# Designing a minibinder against DNA polymerase III subunit chi

A tryptophan on one of the target's helices marks this site on the chi subunit of bacterial DNA polymerase III. The loop that follows it carries aspartates, a threonine and a phenylalanine. The starting design, an 86-residue minibinder, meets this surface with its first two helices. All structures and binding effects here are computed and would need testing by experiment.

Target sequence: MRADFYLLSRTLSETSLFVCQLLQKIYEKNFSIYVYVSSEEKAKTLDALLWTFDDTSFIPHAIHKNDATPSIPVTISHIPSTFKQQVLCNLTFEIPSFYENYERIVEVVSQEEEQRELARKKYQFYQKSNFELQTYSL

Starting binder: NEEEKEKLKEKLVKNMIKFFEFIISNPFSEEYEKRAIEAIAYKLKKRSKDIEPEILYYFIKVLRALERGDKAKAKEILEKIKEMLQ

Folding the sequences together gives this model.
């Protein structure tokens, strides 16, 4: 299991474009992605942005509404996953209770000190859980 | 610069082919397929100058076949595009 931390020079409100770009890169490598968000409203906002963020990009994506394993490569949900898959993109402030179902966890960290402190706590948790850790400063 | 523009054009064509393949190969709801077709039509219109005219012509034919619900024809045309790019 691995956890990748993307430390951005961007505010929390400005991270959505980077998330879309990152999801595109992961999708292009033929990985399936579960994007975990804190609310249905945030899921709808990201879903809409993925359709329009880049005129040259087109990522098959949908909001996931049930317990069945998704057939689409990028799924977005505020509901805890009950299935195993390849990549978990965590856009919440918590460690998802279902994190062990995924081979790779992606944490996206905005520049605010409060967000950096939350990320350090997650990093320590994954480290104590014997995850392979990587950090990217962007 | 010209190198970055050429890479962008290549990426656009590859992404459109991959997405068309995804729509053709999978049974989606009519609502999802309609939304997806609308999105690719918008992007194709907006970026038409970045696509070789012959490739663009066939992309438009794939799109029209999908708008009719004719996935068999869309697949046939898409395979021709893929052959042209080899």
């Amino acid at each position: 299991m691995r956890a990748d931390f993307y430390l951005l020079s961007r505010t929390l409100s400005e991270t959505s474009l980077f998330v879309c770009q990152l999801l595109q890169k992961i999708y292009e490598k033929n990985f399936s992605i579960y994007v975990y968000v804190s609310s249905e409203e945030k899921a709808k906002t990201l879903d809409a942005l993925l359709w329009t963020f880049d005129d040259t990009s087109f990522i098959p994506h949908a909001i996931h509404k049930n317990d069945a394993t998704p057939s689409i490569p990028v799924t977005i949900s505020h509901i805890p996953s009950t299935f195993k898959q390849q990549v978990l993109c965590n856009l919440t402030f918590e460690i998802p209770s279902f994190y062990e179902n995924y081979e790779r966890i992606v944490e996206v960290v905005s520049q605010e000190e409060e967000q950096r402190e939350l990320a350090r706590k997650k990093y320590q948790f994954y480290q104590k859980s014997n995850f392979e850790l990587q950090t990217y400063s962007l | 610069n010209e190198e970055e523009k050429e890479k962008l054009k290549e990426k656009l064509v590859k992404n459109m082919i991959k997405f068309f393949e995804f729509i053709i190969s999978n049974p989606f709801s009519e609502e999802y397929e309609k939304r997806a077709i609308e999105a690719i039509a918008y992007k194709l219109k907006k970026r038409s100058k970045d696509i070789e005219p012959e490739i663009l012509y066939y992309f438009i034919k794939v799109l029209r076949a999908l708008e009719r619900g004719d996935k068999a024809k869309a697949k046939e045309i898409l395979e021709k595009i893929k052959e042209m790019l080899q």

Each design mutates the parent, meaning the best binder so far, and is compared with it.

## 1. Position 8

With phenylalanine in place of Leu8, predicted binding is greatly improved. Both side chains rest against the target's Thr56 from helix 1, and the larger ring may cover it better. The binder's Lys11 now reaches Thr56 too, while contacts shift around the target's Ile72. This design becomes the parent.

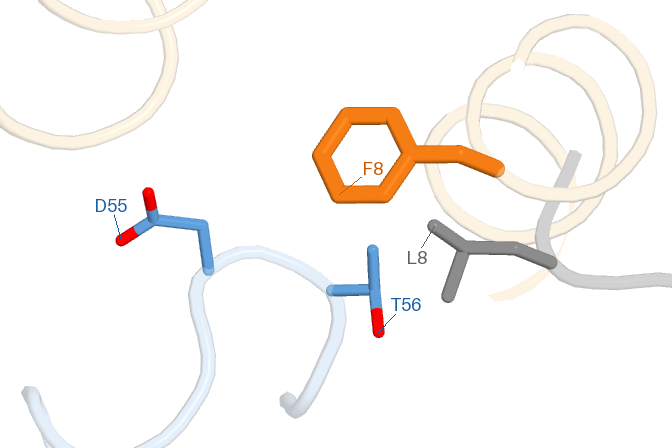
Phenylalanine in place of Leu8 near the target's Asp55 and Thr56, with the old side chain gray, the new one orange and target residues blue. Each close-up shows one of several predicted models, with close polar atoms joined by dashes; a bond that most other predictions lack is treated as absent in the text.

## 2. Position 46

Alanine in place of Lys46 is computed to be strongly unfavorable. The lysine, on helix 2, lies along the target's Asp55 and forms a salt bridge with it. Alanine is short and uncharged, and keeps no steady contact, which probably explains the loss.

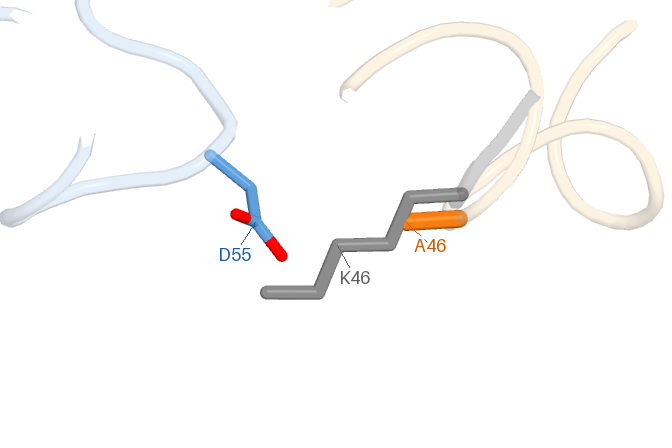
Alanine in place of Lys46, with the target's Asp55.

## 3. Positions 19 and 47

Combining isoleucine in place of Phe19 with histidine in place of Arg47 gives a design that comes out behind in the prediction. On helix 1, Phe19 spans the target's Trp51, Phe58 and Pro60, whereas isoleucine reaches only Phe58. On helix 2, histidine trades a salt bridge to the target's Asp55 for a hydrogen bond. Either mutation could be responsible.

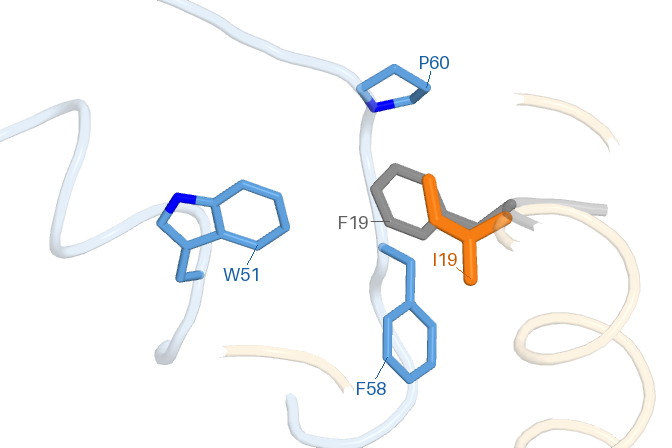
Isoleucine in place of Phe19, with the target's Trp51, Phe58 and Pro60.

## 4. Position 19

With tyrosine in place of Phe19, the design is expected to be a much weaker binder. The ring still touches the target's Trp51, Phe58 and Pro60, so the contacts do not explain this. The added hydroxyl may be crowded, or buried without a partner.

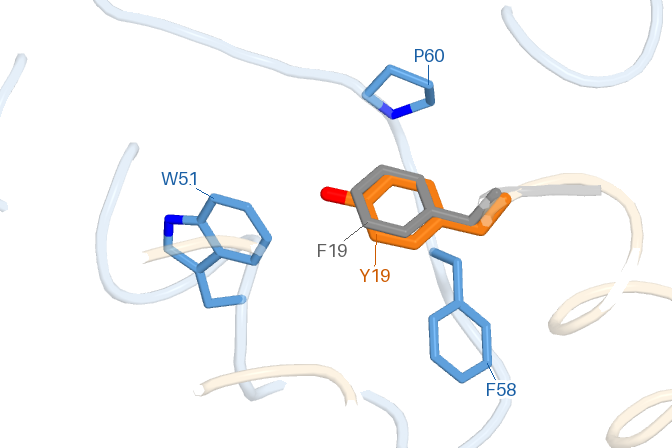
Tyrosine in place of Phe19, with the target's Trp51, Phe58 and Pro60.

## 5. Position 15

Aspartate in place of Asn15 reduces predicted binding. The asparagine, on helix 1, hydrogen-bonds to the backbone of the target's Thr56. Aspartate still touches the target's Phe58 but loses that bond and puts a negative charge near its Glu28. A neutral hydrogen-bond donor seems better suited.

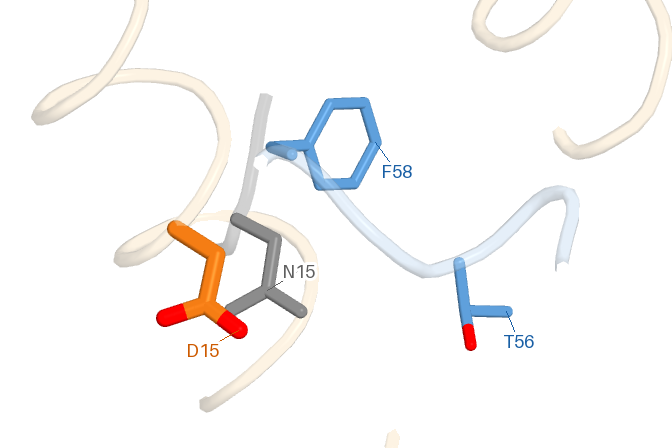
Aspartate in place of Asn15, with the target's Thr56 and Phe58.

## 6. Positions 8 and 35

Arginine in place of Phe8, together with lysine in place of Arg35, comes out far behind in the prediction. Arg8 gives up the target's Thr56 for a salt bridge to Asp54, and the binder's Arg47 loses its bridge to Asp55. Lys35, on helix 2, keeps the bridge to the target's Asp47 and also touches Trp51. Uncovering Thr56 is a plausible cost, but neither mutation is isolated.

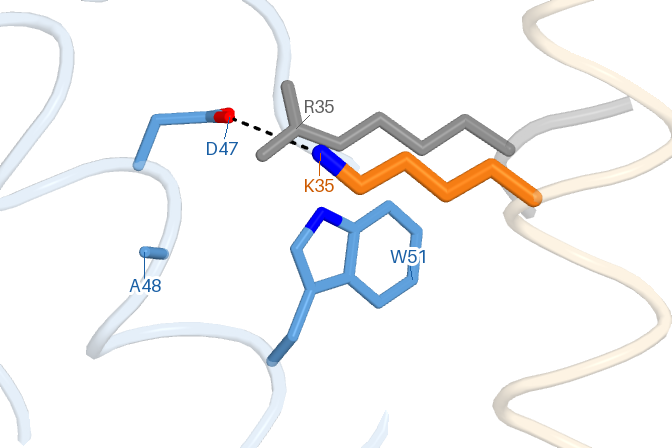
Lysine in place of Arg35, with the target's Asp47, Ala48 and Trp51.

## 7. Positions 16 and 35

Glutamine in place of Met16, again with lysine in place of Arg35, is computed to be highly unfavorable. Lys35 behaves as before. The more polar Gln16, on helix 1, still touches the target's Phe58, but the binder's Leu12 and Asn15 lose contact with that ring. Poorer burial of Phe58 may matter, though the lysine could also be to blame.

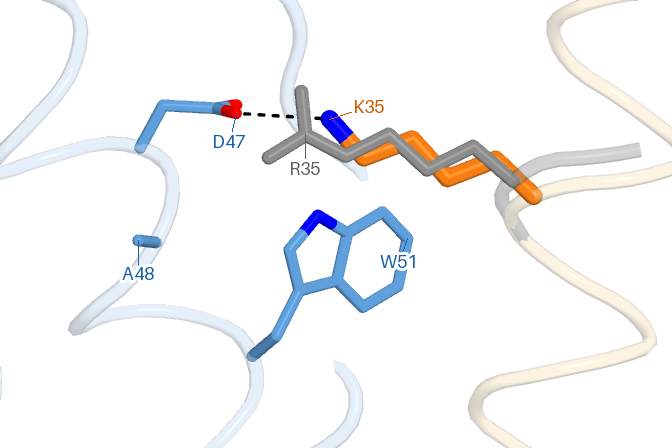
Lysine in place of Arg35 in the Gln16 design, with the target's Asp47, Ala48 and Trp51.

## 8. Positions 12 and 35

With lysine in place of Leu12 and asparagine in place of Arg35, predicted binding is sharply reduced. The complex is too uncertain for new contacts to be read. In the parent, Leu12 on helix 1 covers the target's Thr56 and Phe58, and Arg35 pairs with its Asp47. Charging the first position or neutralizing the second could each be costly.

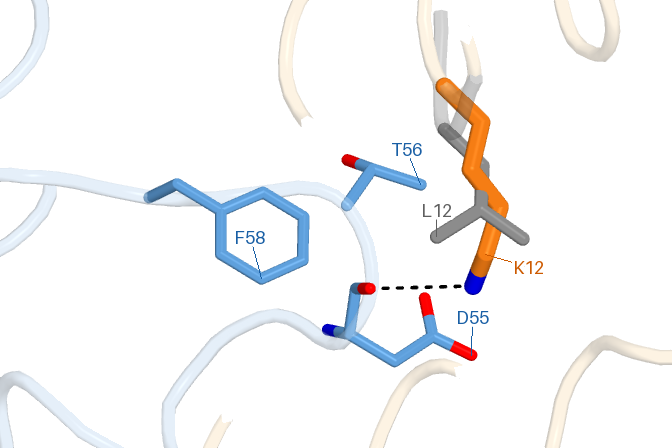
Lysine in place of Leu12, with the target's Asp55, Thr56 and Phe58.

## 9. Position 12

Methionine in place of Leu12 yields what is expected to be a weaker binder. It keeps the target's Thr56 but loses Phe58. Both side chains are nonpolar, so leucine's branched shape probably fits better here.

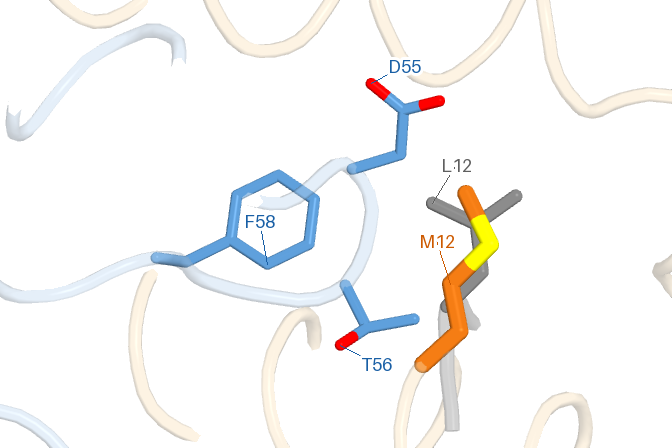
Methionine in place of Leu12, with the target's Asp55, Thr56 and Phe58.

## 10. Position 39

Glycine in place of Ala39 comes out ahead in the prediction. The alanine on helix 2 presses against the target's Trp51, which glycine only grazes. The binder's Lys43 gains contact with that ring, while its Tyr32 loses a hydrogen bond to the target's His61 backbone. Removing the methyl may let the helix settle closer, outweighing glycine's usual cost to helix stability. The mutation is carried forward.

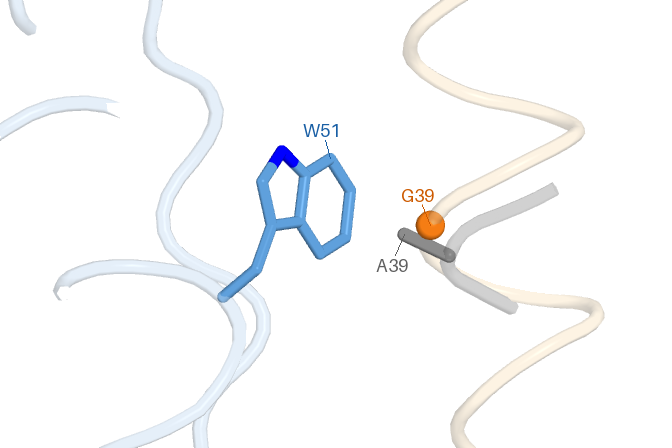
Glycine in place of Ala39, with the target's Trp51.

## 11. Positions 32 and 40

Tryptophan in place of Tyr32, with threonine in place of Ile40, is computed to be favorable. Both sit on helix 2. Tyr32 touches the target's Ala62 and Ile72; tryptophan lies against Pro60 and Ile72 and restores the hydrogen bond to the His61 backbone. Thr40 only brushes the target's Trp51 and Phe58, giving up isoleucine's firmer contact with Phe58. The gain cannot be assigned to either alone, and both enter the parent.

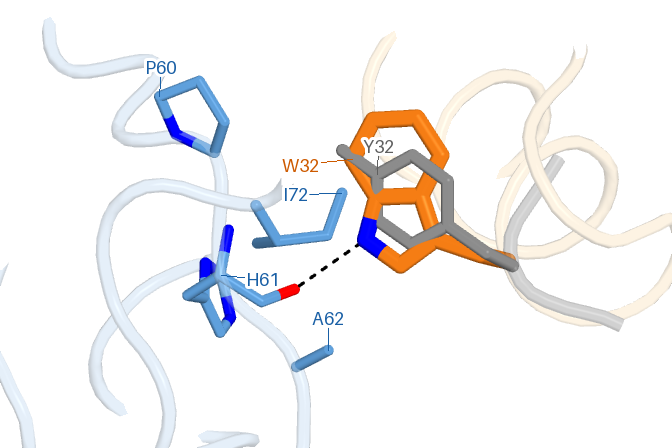
Tryptophan in place of Tyr32, with the target's Pro60, His61, Ala62 and Ile72.

## 12. Position 11

With arginine in place of Lys11, predicted binding is essentially unchanged. Arginine keeps helix 1's contact with the target's Thr56 and adds a hydrogen bond, which may merely replace one to water. The parent retains lysine.

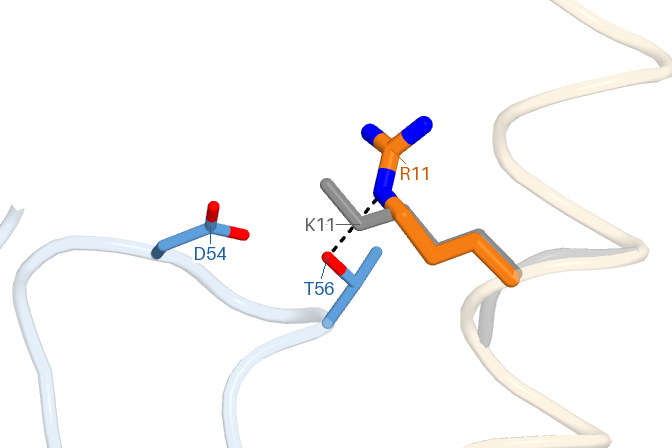
Arginine in place of Lys11, with the target's Asp54 and Thr56.

## 13. Position 28

Histidine in place of Phe28 comes out about level in the prediction. From the binder's loop, phenylalanine leans on the target's Ile72, which histidine hardly reaches. This contact appears to contribute little, and the parent stands.

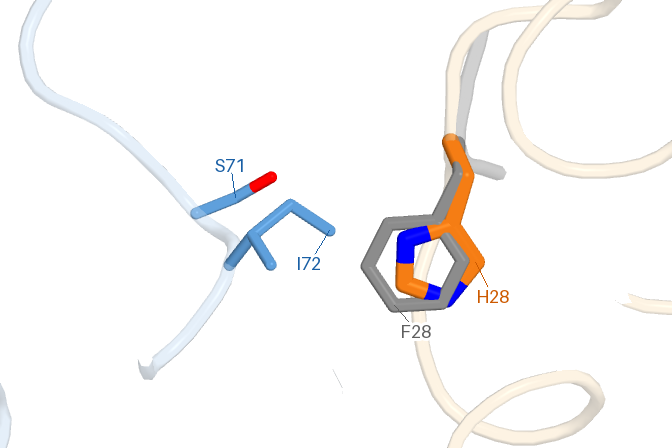
Histidine in place of Phe28, with the target's Ser71 and Ile72.

## 14. Position 32

Leucine in place of Trp32 greatly reduces predicted binding. It touches only the target's Ala62, losing Pro60, Ile72 and the hydrogen bond to His61. The position seems to need a broad ring with a donor, as tyrosine and tryptophan both offer.

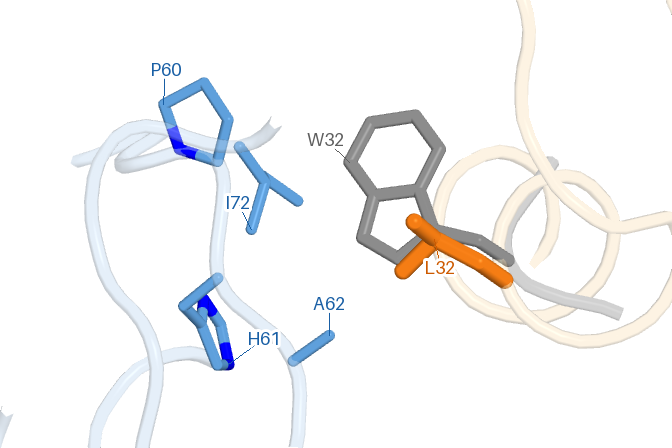
Leucine in place of Trp32, with the target's Pro60, His61, Ala62 and Ile72.

## 15. Position 19

Valine in place of Phe19 is computed to be very unfavorable. Like isoleucine, it keeps the target's Phe58 but misses Trp51 and Pro60. The binder's Leu12 and Asn15 also slip off Phe58, suggesting that the ring helps seat helix 1.

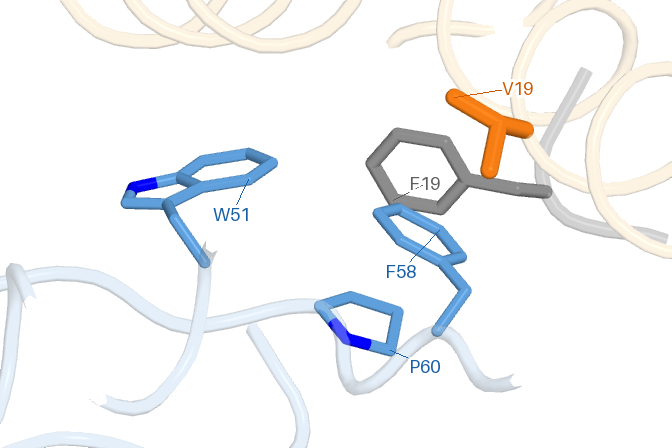
Valine in place of Phe19, with the target's Trp51, Phe58 and Pro60.

## 16. Position 36

Isoleucine in place of Ala36 falls far behind in the prediction. It makes fuller contact from helix 2 with the target's Trp51, but the binder's Phe19 loses Trp51, Asn15 loses Phe58 and Phe22 loses Ile72. The extra bulk probably props the surfaces apart.

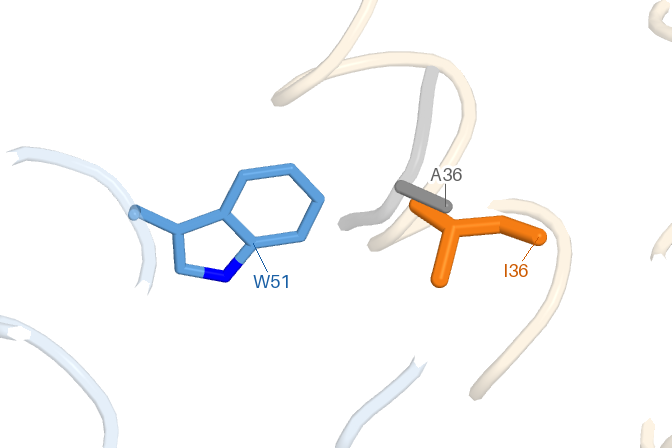
Isoleucine in place of Ala36, with the target's Trp51.

## What the target wants

Design 11 is the best overall, carrying Phe8, Trp32, Gly39 and Thr40. It is expected to be a much stronger binder than the start, and its interface is modelled with confidence.

Final binder: NEEEKEKFKEKLVKNMIKFFEFIISNPFSEEWEKRAIEGTAYKLKKRSKDIEPEILYYFIKVLRALERGDKAKAKEILEKIKEMLQ

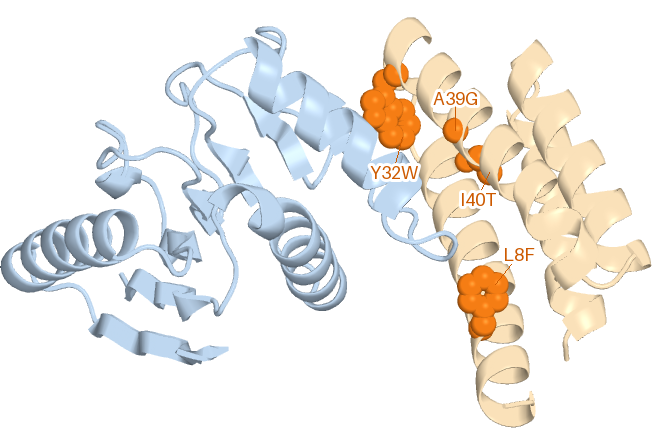
The final complex, with the target pale blue, the binder pale orange and side chains that differ from the start as orange spheres.

The predictions favor nonpolar cover for the target's Thr56, Phe58 and Pro60, supplied by the binder's Phe8, Leu12 and especially Phe19. They also favor a neutral donor at position 15 and a large aromatic donor at 32, both facing target backbone.

The target's Asp55 calls for a positive charge at binder position 46. Arg35, Arg47 and Met16 are sensible to keep, though they are changed only in pairs. Lys43, which hydrogen-bonds to the target backbone at Trp51, Asp54 and Ser57, and Phe22, against Pro60, Ile72 and Pro73, are untested. Positions 11 and 28 tolerate the substitutions tried.

Facing the target's Trp51, the predictions favor very small residues at binder positions 36 and 39. They argue against bulk there, a negative charge at 15, and either a hydroxyl or a shorter side chain at 19.